User: An arginine on one helix of my target, a YtzH-like protein from Sporolactobacillaceae (possibly just one domain), meets both aromatic and acidic residues of a nanobody binder.

The target is: MSLTANDRLNLIKDILRTHHLDGAASSSEYQQLYRTAQTLINDSNEQVTNANETLQAISDYSAKGMSLSGYDDHITENKDNLNSWLQTLNHNHPSKGWFAQRL

The starting nanobody is: QVQLQESGGGLVQAGGSLRLSCAASGSIGSFNIMGWYRQAPGKQRELVAHSLRNGKAYYADSVKGRFTISRDNAKNTVYLQMNSLKPEDTAVYYCNAIKFINDFDDDDYWGQGTQVTVSS

Computed backbone of the complex, before any changes:
């Protein structure tokens, strides 16, 4: 199943919110985050604009996260970044009509 | 039928160096992630390093500054340069490659492993 660009952005936001709220993440969550960010960065035909710097930072965050074992400070060290990235993605690509605070 | 073949393992004295290679064969585009894992006797397999498609690399803390991962896309090969080797680096080293298939699925490939033994 192929996601739209907006679906991919919402998936990224959902994972970032979960990391921020839970303070923990799995290797598969980091891999999903990395895959989705890279897909948006590399797809010049998608309607994602003005967010490439933030998507690159999220890509770097997720790639680093995949290299870490279990419990670590990665999320805590990135708490301010997680908030800033979410704010930037919400400004450039609002989740209008979408309330992604679900499980 | 992607196959990964490691080479370059062996016996080396502490402080020495080795360079591991992993060549991919079969029908291949560029892999999204290539990396090295290791497993010492009685321990869980652990990530050593991985290299992204753009060449950016990430390392386990235990090898930072001593190991360098690199890729040669023309040869479809990934390398691990291991310097300042310690007895604690003794393990079987496995090559790993990941290809993203769609938004949710990956193909995950592993080599057979190459033994690295660091003597004191």

How do they fit together?

Reply: That arginine is target R35, numbering each chain sequentially rather than by an antibody scheme. The binder's CDR3 lies against it and reaches target L3 and R8, while CDR2 covers the helix running from target D60 to S67. Every structure and effect on binding here is a model's best guess, not a measurement.

User: The first step is Y to G at position 59, in CDR2, where the tyrosine only grazes target S67. What happens?

Reply: It comes out ahead in the prediction and becomes the baseline. Glycine also just grazes S67, while binder K56 now packs against target D60. Extra backbone freedom may let CDR2 settle, though the contacts say little.

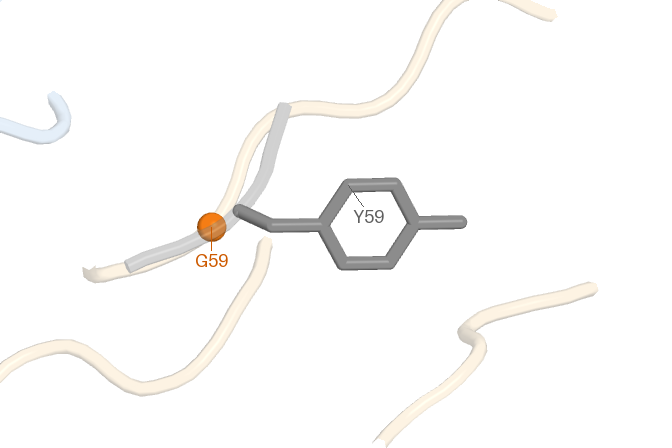
Y to G at position 59, with no target residue close enough to draw; close-ups show old side chains in gray, new ones in orange and target residues in blue. Only one of the repeated predictions is pictured each time, with dashes for its possible hydrogen bonds; the description keeps to bonds found in a majority of the models.

User: What about N to D at position 102? This CDR3 asparagine brushes target R35.

Reply: It is predicted to be harmless but no improvement, so the baseline stays. The aspartate rests on target M1 and hydrogen-bonds to its backbone, and binder F104 picks up target L11, with no evident net benefit.

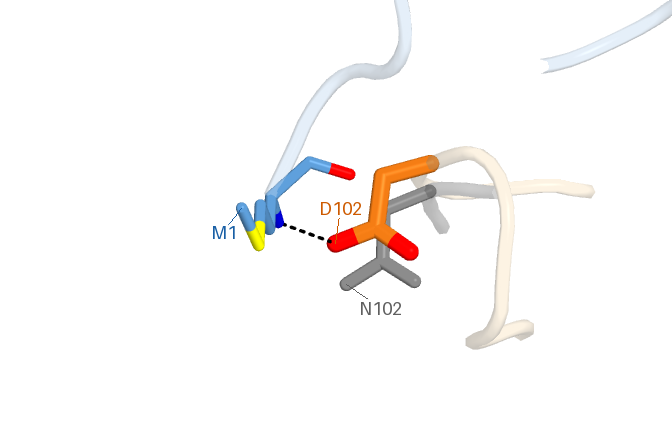
N to D at position 102, beside target M1.

User: And Y to R at position 58, where the CDR2 ring lies against target A63 and K64?

Reply: That underperforms badly in silico, leaving no reliable pose. Arginine probably cannot replace the ring's flat packing surface, and it brings a positive charge close to K64.

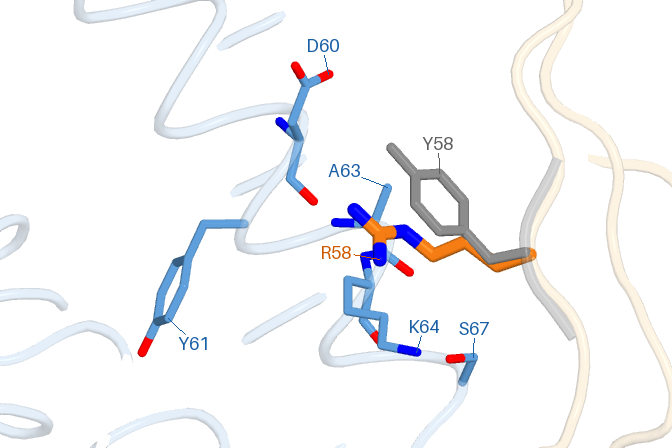
Y to R at position 58, laid onto the earlier pose near target D60, A63 and K64.

User: Suppose we combine N to D at positions 32 and 102, D to E at 106 and D to Y at 107. Binder D106 hydrogen-bonds to target Q31 and salt-bridges R35, N102 brushes R35, and the others make no lasting contact.

Reply: The combination is predicted to be helpful, and all four enter the baseline. E106 keeps both interactions, D102 bonds to the target M1 backbone, and D32 and Y107 make no stable contact. Binder F100 gains target Q31 and the D105 backbone bonds to R35, while K56 loses its packing on target D60. CDR3 may sit more snugly, but no single substitution can claim the credit.

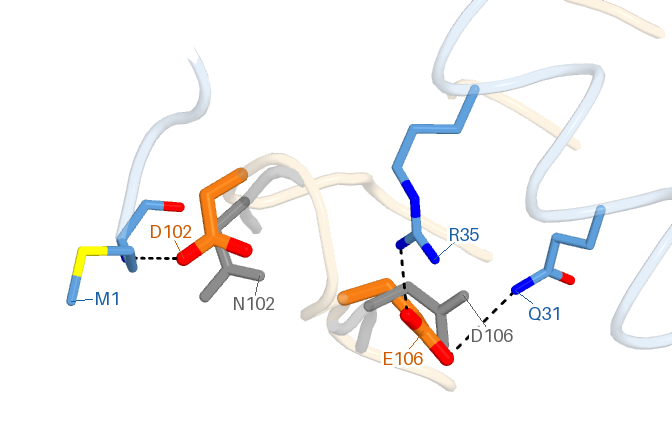
D to E at position 106 and N to D at 102, with target M1, Q31 and R35.

User: Next is F to M at position 31, G to Y at 59, K to D at 99 and E to D at 106. Of these, G59 skims target S67 and E106 holds Q31 and R35; the rest have no steady partner.

Reply: This comes out far behind in the prediction. The substituted positions keep the same contacts, and a backbone bond to target R35 shifts from binder D105 to F104. That hardly explains the drop; perhaps F31 or K99 supports the loops' shape.

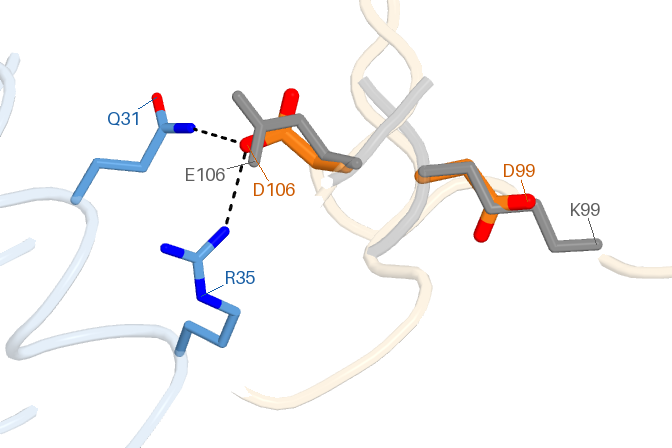
E to D at position 106 and K to D at 99, with target Q31 and R35.

User: Consider L to I at position 52, D to E at 103, F to I at 104 and D to E at 105. Binder L52 lies on target Y34 and A63. D103 packs on target L3, bonds to its backbone, salt-bridges R8, and uses its own backbone to bond to Q32 and R35. F104 covers target L3, L11 and Q32, and the D105 backbone bonds to R35.

Reply: The set is predicted to be very harmful, and no dependable pose emerges. Each substitution preserves charge or hydrophobicity, so length and shape probably matter somewhere among them.

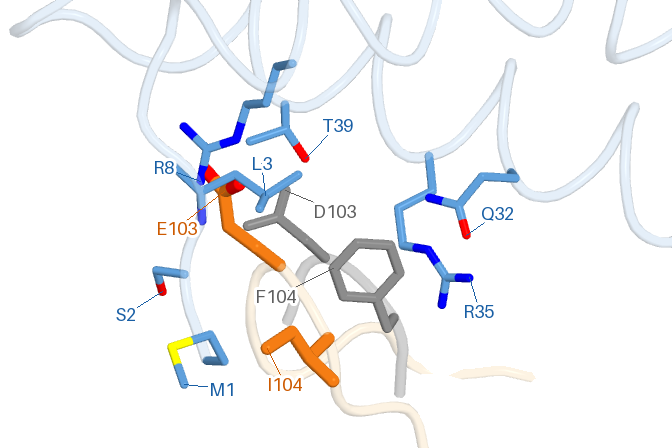
D to E at position 103 and F to I at 104, laid onto the earlier pose near target L3, R8, Q32 and R35.

User: How about I to Y at position 33, Y to F at 58, G to N at 59 and D to G at 103? In CDR1, I33 packs against target Y34 and M66; Y58 covers A63 and K64, G59 skims S67, and D103 links L3, R8, Q32 and R35.

Reply: It underperforms in silico, and the nanobody docks differently. Y33 meets target L11, F58 lies on target D14, T18 and A100, and N59 bonds to target F99 and Q101. G103 holds nothing steadily. The new contacts apparently fail to replace the old arrangement.

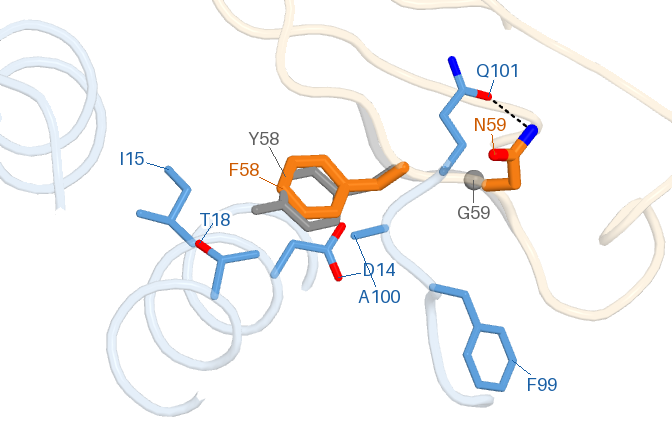
Y to F at position 58 and G to N at 59, with the old binder laid onto the new pose near target D14, T18, F99, A100 and Q101.

User: What does D to M at position 103 do alone, given the aspartate's ties to target L3, R8, Q32 and R35?

Reply: It falls far behind in the prediction, with no trustworthy pose. Methionine can pack, but it offers no carboxylate for R8 or the L3 backbone, which suggests those polar interactions anchor the loop.

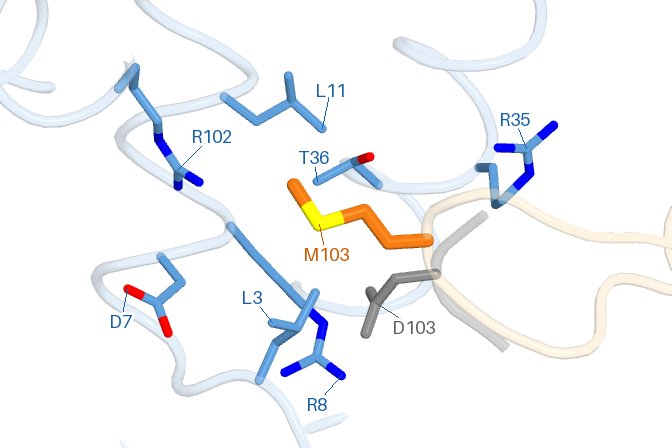
D to M at position 103, near target L3, R8, L11 and R35.

User: And G to Y at position 59 by itself, where glycine skims target S67?

Reply: The prediction is essentially unchanged, so glycine stays. Tyrosine makes the same glancing contact. Glycine's earlier advantage seems to depend on context, and this reversal alone does not explain the large loss when it accompanied substitutions at 31, 99 and 106.

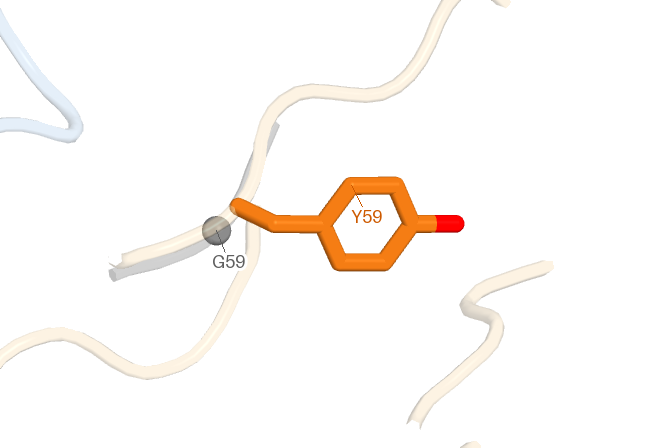
G to Y at position 59, with no target residue close enough to draw.

User: Does Y to L at position 58 suit the ring's place on target A63 and K64?

Reply: Leucine is predicted to be very harmful. The pose changes, putting it against target D14, T18 and A100. Since arginine also fares poorly, hydrophobicity or length alone seems insufficient, and the site probably favors tyrosine's shape.

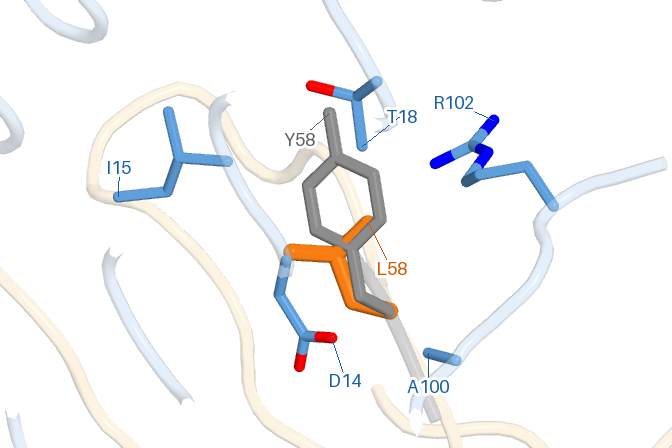
Y to L at position 58, with the old binder laid onto the new pose near target D14, T18 and A100.

User: Take H to G at position 50, Y to F at 58, D to G at 103 and D to A at 105. In CDR2, H50 bonds to the target A63 backbone and touches M66, and Y58 covers A63 and K64. D103 ties into L3, R8, Q32 and R35, and D105 into R35.

Reply: Together they underperform severely in silico, without a convincing pose. Polar groups disappear from both loops at once, plausibly loosening both, but the individual costs cannot be separated.

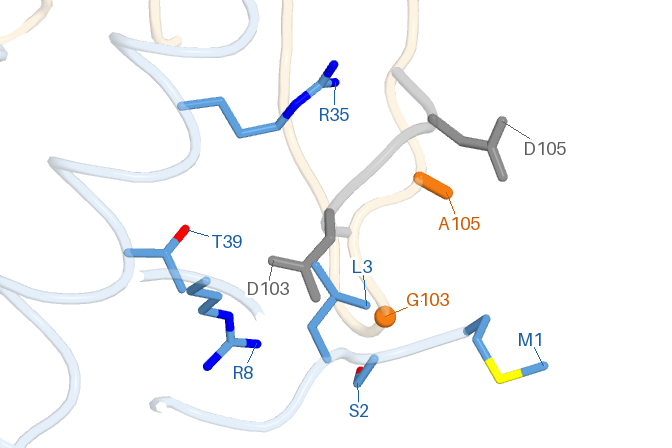
D to G at position 103 and D to A at 105, laid onto the earlier pose near target L3, R8 and R35.

User: Within CDR3, try D to H at position 102, D to E at 103, F to D at 104 and E to H at 106. D102 bonds to target M1, D103 holds L3, R8, Q32 and R35, F104 covers L3, L11 and Q32, and E106 holds Q31 and R35.

Reply: The variant lands far behind in the prediction and has no settled pose. Likely contributors include losing an acid beside R35 and placing one against the leucines.

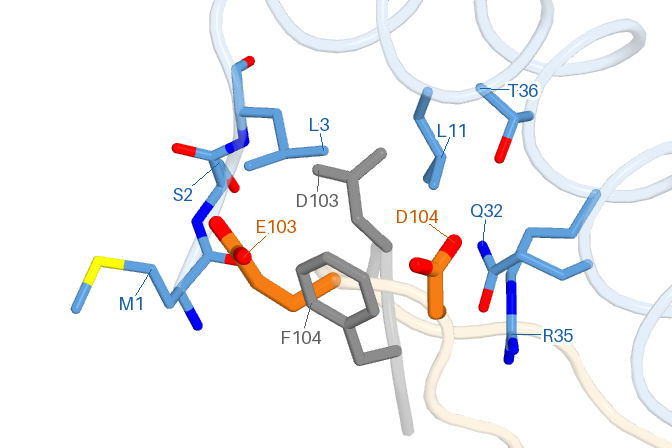
D to E at position 103 and F to D at 104, laid onto the earlier pose near target L3, L11, Q32 and R35.

User: What about N to D at position 54, a CDR2 residue with no lasting target contact?

Reply: It outperforms the baseline in silico and replaces it. The aspartate only brushes target Q56, too little to explain the gain. An effect on loop shape or overall charge is possible.

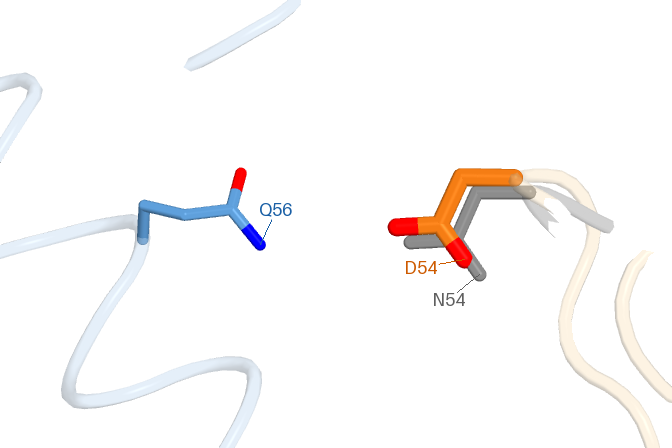
N to D at position 54, beside target Q56.

User: Now K to H at position 56, D to E at 103, F to Y at 104 and D to Y at 105. Binder K56 salt-bridges target D60. D103 and F104 have their earlier partners plus target M1, and D105 bonds to R35.

Reply: These are predicted to be strongly harmful, and no pose is credible. Histidine probably weakens the salt bridge, and larger residues may crowd CDR3. Every variant with E103 so far does poorly, but none tests it alone.

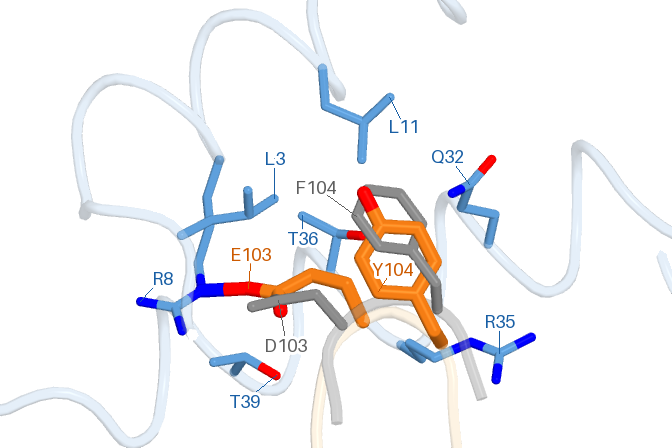
D to E at position 103 and F to Y at 104, near target L3, R8, L11, Q32 and R35.

User: How does D to I at position 102 fare? The aspartate rests on target M1 and bonds to its backbone.

Reply: Isoleucine comes out far behind in the prediction, with no reliable placement. Asparagine does about as well as aspartate earlier, so charge is unlikely to be the requirement. The loop may need a small polar residue that bends more readily than branched isoleucine.

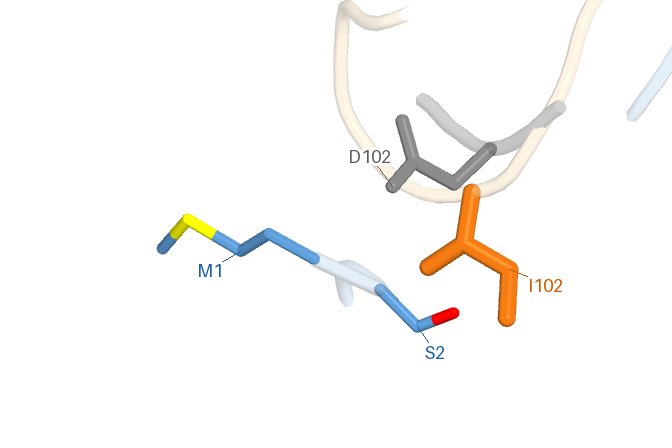
D to I at position 102, laid onto the earlier pose beside target M1 and S2.

User: And D to R at position 103, where the aspartate engages target M1, L3, R8, Q32 and R35?

Reply: It underperforms heavily in silico, and the pose becomes uncertain. A long positive side chain near R8 and R35 would likely be repelled and, like methionine, cannot do the carboxylate's job.

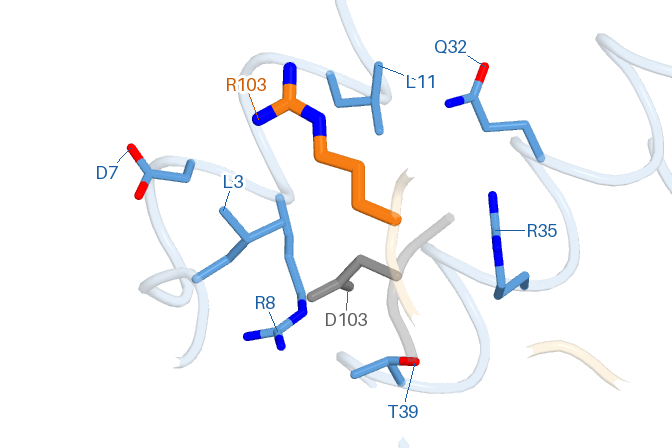
D to R at position 103, near target L3, R8, Q32 and R35.

User: Consider L to A at position 52, Y to Q at 58, F to Y at 100 and D to V at 103. Binder L52 covers target Y34 and A63, Y58 covers A63 and K64, F100 covers Q31, Y34 and R35, and D103 has the same network.

Reply: The group is predicted to be very harmful, yielding no dependable pose. Replacing Y58 or D103 is costly elsewhere, so this says little about positions 52 and 100.

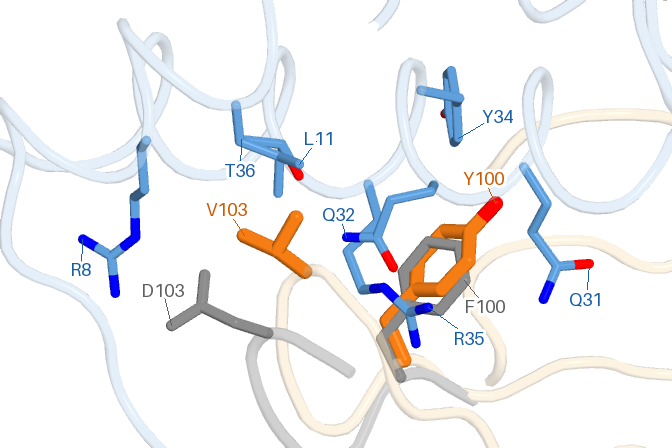
D to V at position 103 and F to Y at 100, laid onto the earlier pose near target R8, Q31, Y34 and R35.

User: What about F to D at position 104 alone? The ring packs against target M1, L3, L11 and Q32.

Reply: That trails far behind in the prediction, with no clear pose. Aspartate probably leaves this largely hydrophobic patch unfilled and is costly to bury, even with arginines nearby.

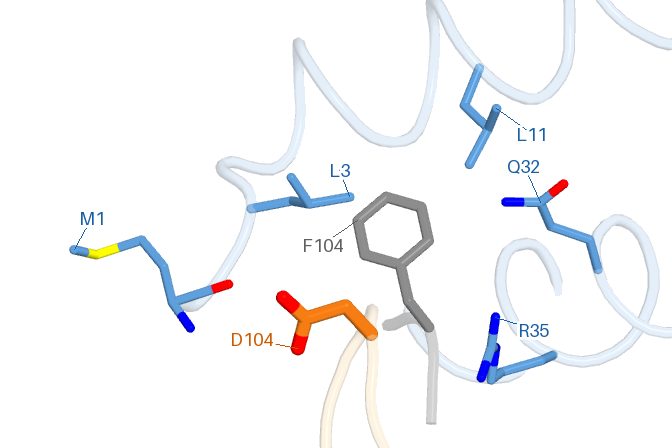
F to D at position 104, near target M1, L3, L11 and Q32.

User: Which design is best overall, and what does this target want?

Reply: The best carries N to D at positions 32, 54 and 102, Y to G at 59, D to E at 106 and D to Y at 107. It comes out far ahead of the start in the prediction, with moderate confidence in its interface.

Its sequence is: QVQLQESGGGLVQAGGSLRLSCAASGSIGSFDIMGWYRQAPGKQRELVAHSLRDGKAYGADSVKGRFTISRDNAKNTVYLQMNSLKPEDTAVYYCNAIKFIDDFDEYDYWGQGTQVTVSS

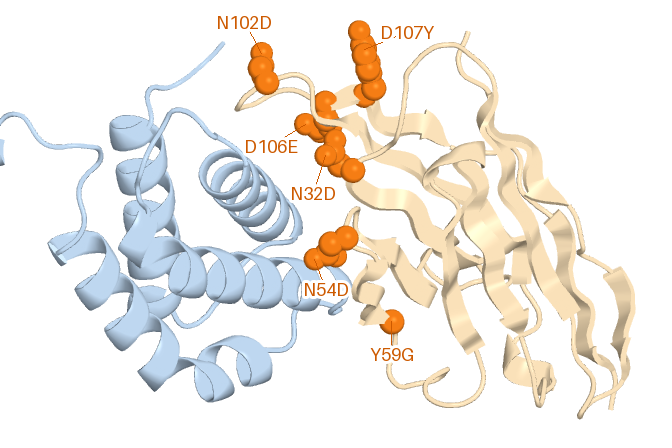
The final complex, with the target in pale blue, the binder in pale orange and side chains that differ from the start as orange spheres.

The predictions favor aspartate at binder position 103 for target R8 and the L3 backbone, phenylalanine at 104 against target M1, L3 and L11, tyrosine at 58 over target A63 and K64, and a small polar residue at 102. Single substitutions support each of these.

With less direct evidence, they favor keeping an acid at 106 for target R35, hydrophobic I33, L52 and F100 around target Y34, H50 for the target A63 backbone, and K56 for target D60. Gains come from steps that leave this core chemistry intact, including ones at peripheral positions such as 54. They argue against hydrophobic or positive replacements at 103, an acid at 104, a branched hydrophobe at 102, and trading the ring at 58 for leucine or arginine.